# Side-chain replacements in a nanobody against a MazG-like protein

The nanobody covered a mostly helical surface of its target, a bacterial NTP pyrophosphohydrolase MazG-like domain-containing protein. That surface included a cluster of acidic side chains, a small hydrophobic patch, several aromatic residues and a loop bearing arginines.

Target sequence: MSLDELGQRAMSIHALYDRMNLHERGRVWTREEFMLGFVGDVGDLAKLVMAQEGARKARGGPDALDHELADCLWSVLVIAKLYGVDLEAAFHRTMTELEHVIASKIPCERD

Starting nanobody sequence: EVQLLESGGGLVQPGGSLRLSCAASGFDDIYYEMSWVRQAPGKGPEWVSGIIGALGSTYYADSVKGRFTISRDNSKNTLYLQMNSLRAEDTAVYYCAKSRMRKGYYEEDYRGQGTLVTVSS

All structures and effects on binding were computed rather than measured, and each outcome reflects how a predicted interface was rated. Each round made one replacement in the template, the best nanobody design so far.

Round 1. M101→W replaced a CDR3 methionine that lay against target W29, E33 and L36. The predicted effect was negative. The nanobody could not be placed on the target with confidence, so the new contacts were unknown, though the rigid indole may have been too bulky for this spot.

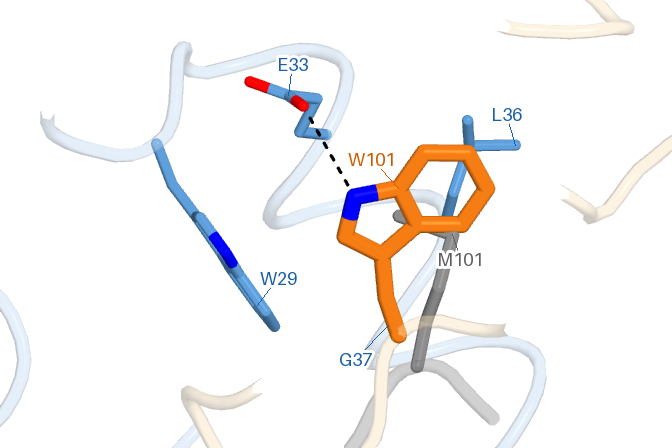
M101→W beside target W29, E33 and L36, with the old side chain in gray, the new one in orange and target residues in blue. Throughout, dashed lines are the polar contacts of just the one model drawn; the text goes by what most predictions agree on, which may be fewer bonds.

Round 2. R102→E reversed the charge of a CDR3 arginine that formed salt bridges with target D41 and D44. Predicted affinity fell. No reliable arrangement of the complex emerged, plausibly because the target's acids repelled the new carboxylate.

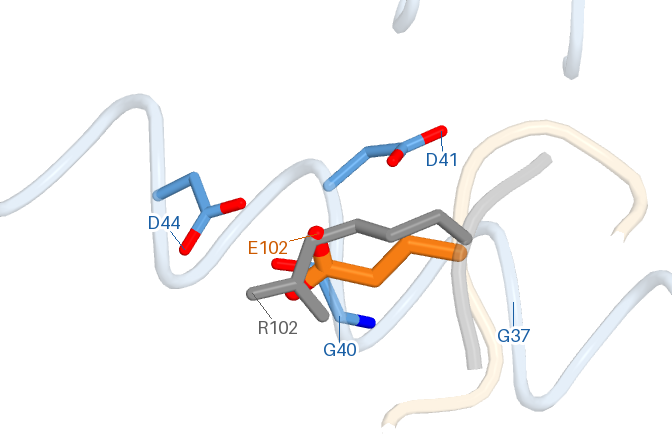
R102→E near target G40, D41 and D44.

Round 3. Y59→E put an acid in CDR2, where the tyrosine had rested on target R27. The variant came out behind in the prediction, and its placement was uncertain. Glutamate can pair with arginine, but here it probably could not make up for the lost ring.

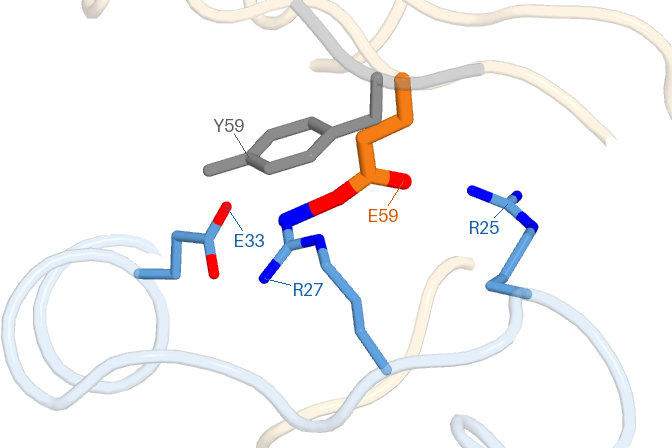
Y59→E with target R25, R27 and E33.

Round 4. Y59→F removed only the hydroxyl from the same tyrosine next to target R27. This was predicted to be harmless but no improvement, so the template kept Y59. The phenylalanine lay against target R27 and E33, suggesting that the ring mattered more than the hydroxyl.

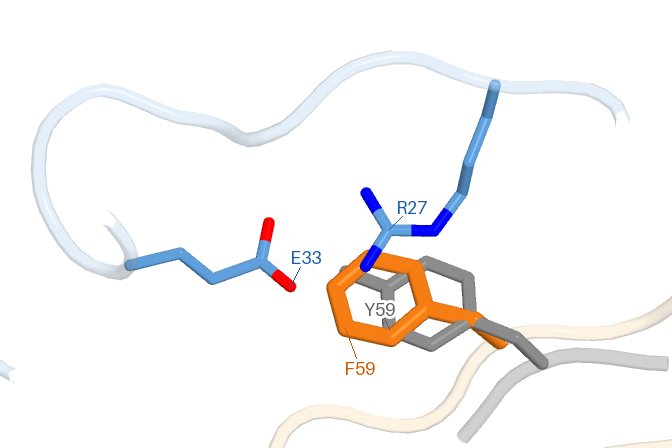
Y59→F beside target R27 and E33.

Round 5. G104→W added a large side chain to a CDR3 glycine whose backbone hydrogen-bonded to target N21. Predicted binding was weaker. The model gave no dependable contacts, but a lack of room was one possible cause.

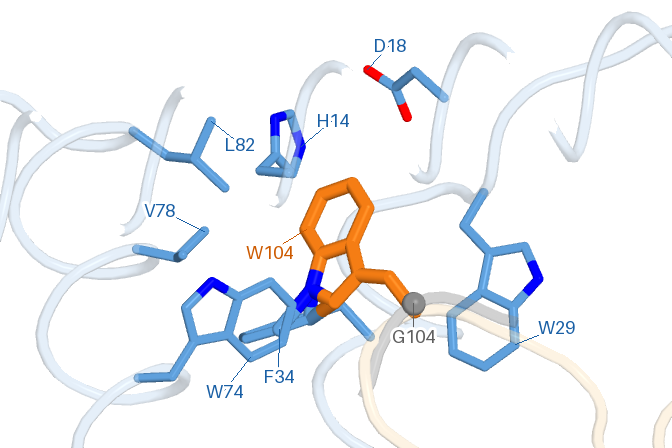
G104→W among target W29, F34, W74 and V78.

Round 6. G104→R gave that glycine, next to target N21, a flexible, charged side chain. The replacement was predicted to be harmful and left the binding geometry unresolved. Together with the tryptophan result, this suggested a need for glycine's small size or backbone freedom.

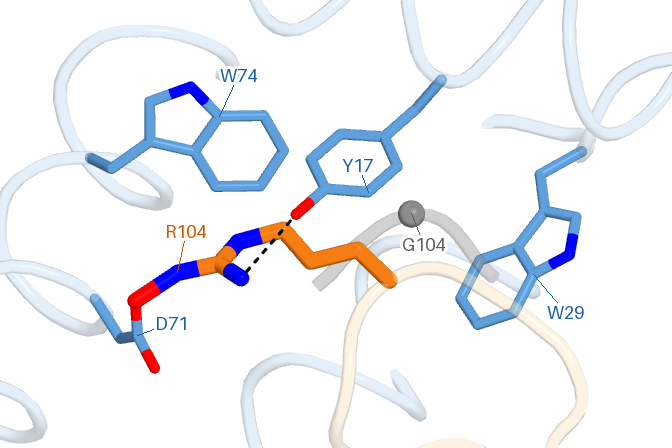
G104→R among target Y17, W29, D71 and W74.

Round 7. K103→Y exchanged a CDR3 lysine that lay against target Y17, D71 and W74, with a salt bridge to D71 and a backbone hydrogen bond to D41. Predicted affinity stayed about level, and the template was unchanged. The tyrosine touched target Y17, D41 and D71 and hydrogen-bonded to D71. Binder I52 gained contact with target E33, while binder R102 lost its bridge to target D41, so gains and losses may have cancelled.

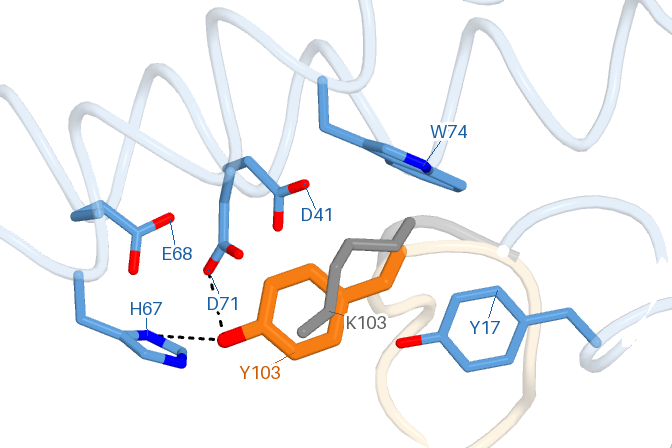
K103→Y with target Y17, D41, D71 and W74.

Round 8. E33→W replaced the binder's CDR1 glutamate, which formed a salt bridge with target R25. The predicted effect was negative. No trustworthy pose was obtained, although losing the charge pair was a plausible explanation.

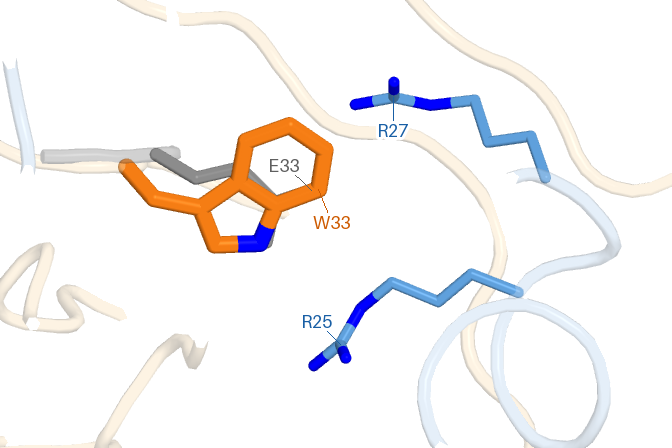
Binder E33→W beside target R25 and R27.

Round 9. R102→K put a different positive group in place of the arginine paired with target D41 and D44. Predicted affinity rose, and this design became the template. The lysine formed salt bridges with target D44 and E68, and binder K103 gained a backbone-to-backbone hydrogen bond with target G37. The compact amine may have let the loop settle better among the acids. That apparently outweighed some costs: binder Y105 lost contact with target M20, binder Y106 lost its hydrogen bond to target E33, and binder R100 and E107 approached the like charges of target K47 and D44, respectively.

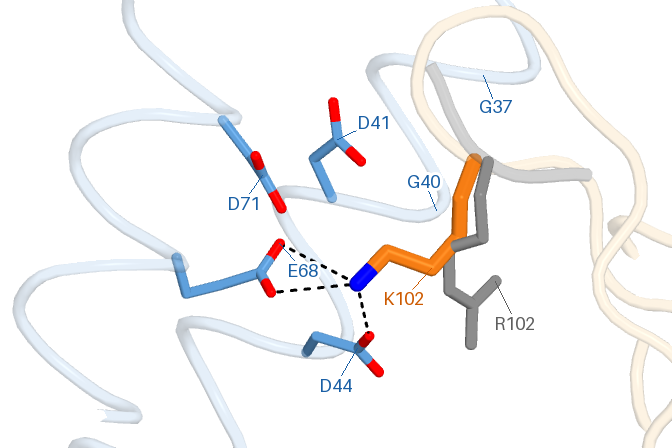
R102→K with target G37, D41, D44, E68 and D71.

Round 10. Y106→F took the hydroxyl off a CDR3 tyrosine that rested on target R25 and W29 and hydrogen-bonded to R27 and W29. The variant came out ahead in the prediction and was carried forward. The ring kept its packing without those bonds, binder K102 gained salt bridges to target D41 and D71, and binder E107 no longer sat close to target D44. Releasing the hydroxyl's bonds may have allowed CDR3 to shift toward better charge pairing.

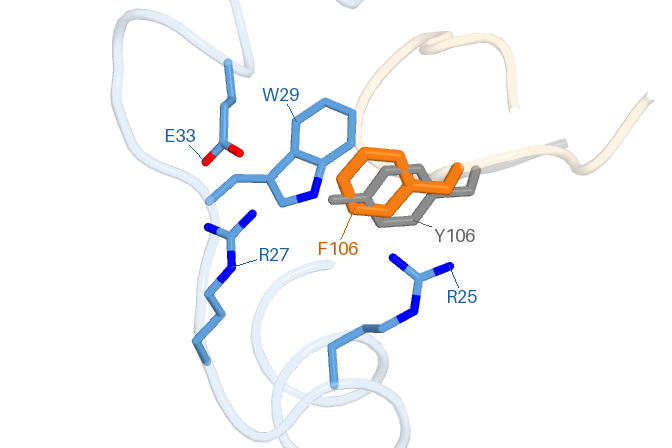
Y106→F beside target R25, R27 and W29.

Round 11. Y105→G removed a CDR3 ring that, in this template, touched target Y17 and M20. Predicted binding weakened. Glycine made only glancing contact, and binder K102 lost its bridge to target D41, so the ring probably both covered surface and steadied the loop.

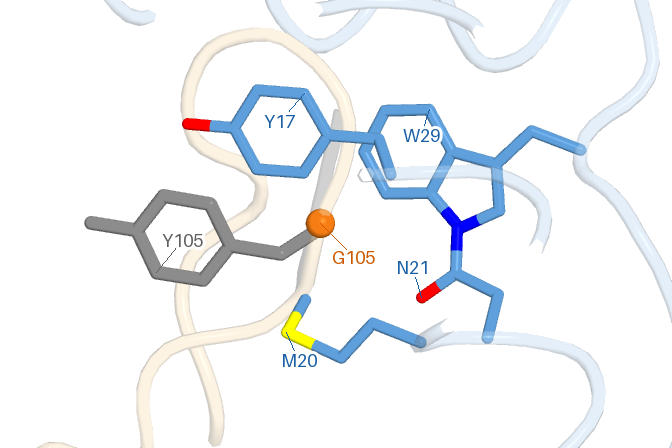
Y105→G near target Y17, M20 and N21.

Round 12. K103→G deleted the side chain that ran along target Y17 and W74 and paired with D71. This was predicted to be harmful. The backbone hydrogen bonds to target G37 and D41 survived, but the side-chain contacts vanished. Since tyrosine had been tolerated earlier, packing and a polar link to target D71 seemed more important than charge itself.

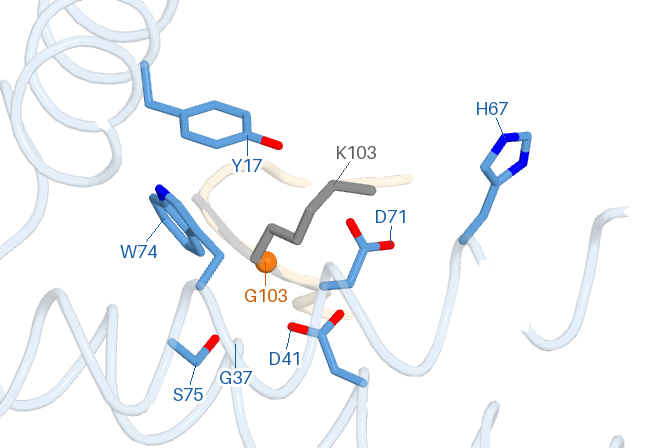
K103→G with target Y17, G37, D41, D71 and W74.

Round 13. F106→K introduced a positive charge where the ring had lain on target R25 and W29. Predicted affinity fell sharply. The lysine touched target W29 and formed a salt bridge with target E33, but sat near the positive R25 and R27. Binder K102 lost its bridge to target D71, and binder K103 its bond to target G37. Repulsion probably compounded the loss of the ring.

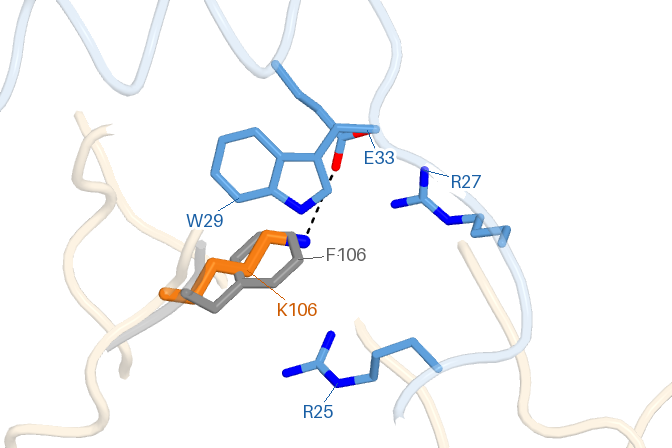
F106→K among target R25, R27, W29 and E33.

Round 14. F106→M swapped the same ring on target R25 and W29 for a flexible, uncharged chain. The design came out far behind in the prediction. Methionine touched the same residues, so the contacts did not explain the drop. A flat aromatic face may suit arginine and tryptophan better than a merely hydrophobic chain.

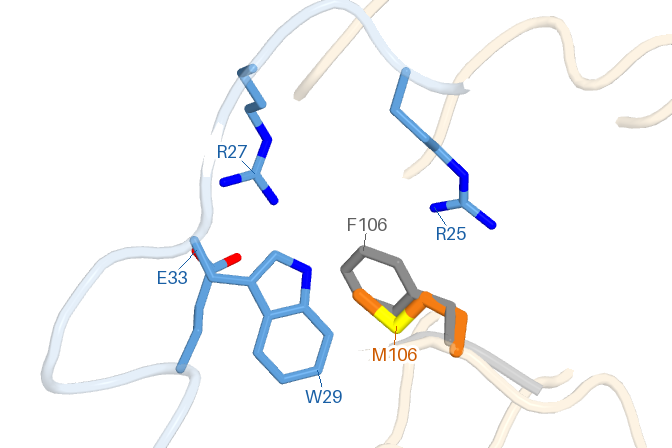
F106→M beside target R25 and W29.

Round 15. K102→N substituted a short, neutral amide for the lysine bridging target D41, D44, E68 and D71. The predicted effect was strongly negative. Asparagine only grazed the surface, and binder K103 lost its backbone bond to target G37. The amide likely lacked both the reach and the charge for this cluster.

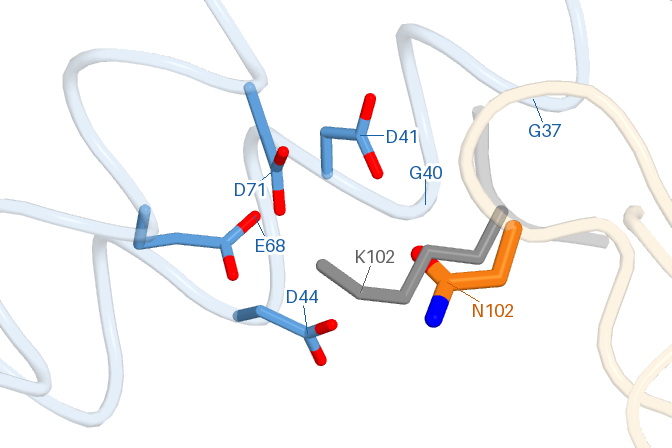
K102→N near target D41, D44, E68 and D71.

Round 16. K102→H put an imidazole in place of the lysine paired with those same acids. Predicted binding was weaker. Histidine hardly reached the target, and binder K103 lost its bond to target G37 and its contact with W74. Being shorter and mostly neutral, histidine was probably a poor partner for the carboxylates.

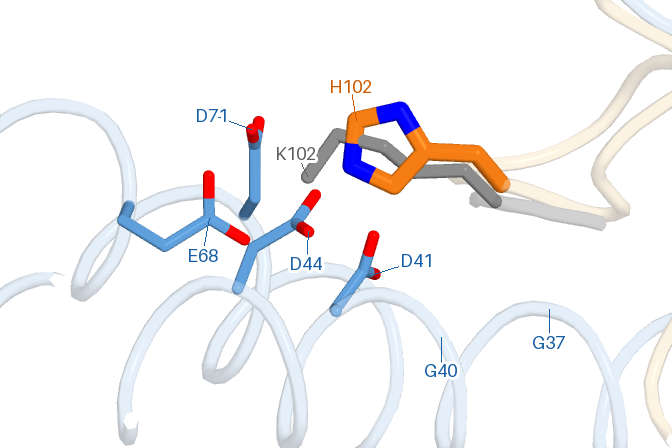
K102→H with target G37, D41, D44 and E68.

Round 17. Y31→N placed a small polar residue in CDR1, where the tyrosine had touched target L36 and V39. Predicted binding was stronger, and the replacement joined the template. Asparagine kept those contacts, and binder I30 now also met target L36. The smaller side chain may have let its hydrophobic neighbor move in.

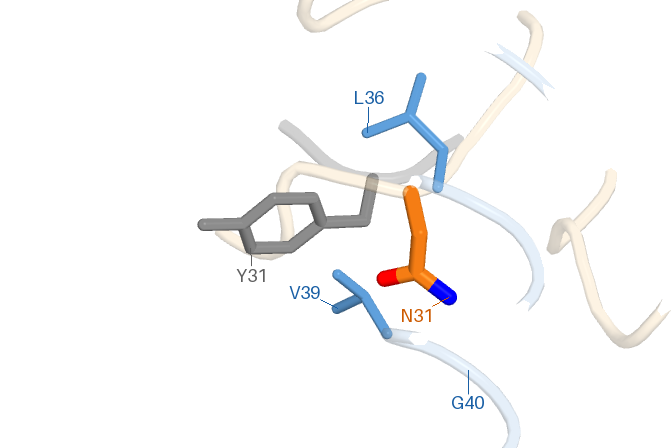
Y31→N beside target L36 and V39.

Round 18. K102→Y exchanged the lysine bridging target D41, D44, E68 and D71 for an aromatic residue. Predicted affinity fell steeply. Tyrosine lay against target G40 with no salt bridges. Binder K103 gained a hydrogen bond to target H67 but lost its links to target G37 and W74. Bulk apparently could not stand in for positive charge.

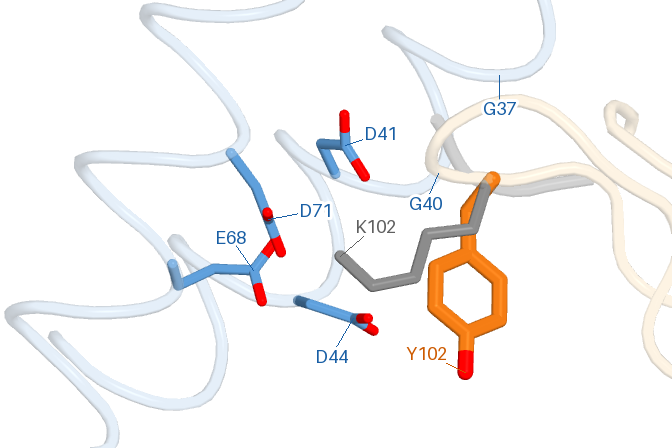
K102→Y with target G40, D41, D44, E68 and D71.

The best design combined Y31→N, R102→K and Y106→F. It came out far ahead of the starting nanobody in the prediction, with a confidently modelled interface.

Final nanobody sequence: EVQLLESGGGLVQPGGSLRLSCAASGFDDINYEMSWVRQAPGKGPEWVSGIIGALGSTYYADSVKGRFTISRDNSKNTLYLQMNSLRAEDTAVYYCAKSRMKKGYFEEDYRGQGTLVTVSS

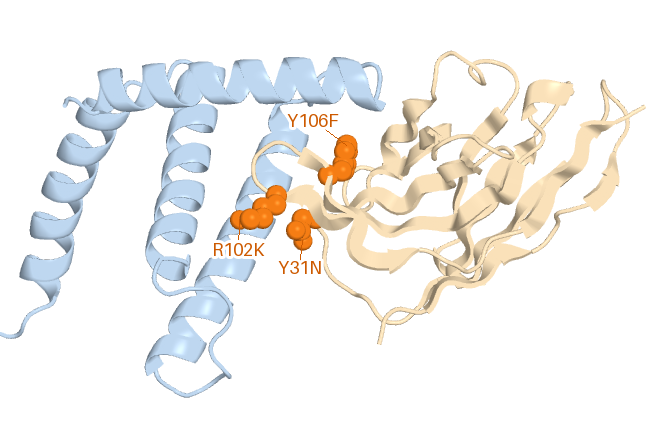
The final complex, with the target in pale blue, the binder in pale orange and the side chains that differ from the start as orange spheres.

On this target, the predictions favored an interface carried mainly by CDR3. Binder position 102 needed a long, positive side chain for the acidic cluster, with lysine ahead of arginine. Position 106 needed an aromatic ring against target R25 and W29, with phenylalanine ahead of tyrosine. Position 103 accepted lysine or tyrosine, each able to pack and bond to target D71, while binder M101, G104 and Y105 were preferred to the alternatives tried.

Outside CDR3, the predictions favored glutamate at binder position 33 opposite target R25, a ring at 59 against target R27, and asparagine over tyrosine at 31 beside the hydrophobic patch. They argued against acidic or neutral residues at 102, nonaromatic chains at 106, added bulk at 101 or 104, glycine at 103 or 105, and an acid at 59.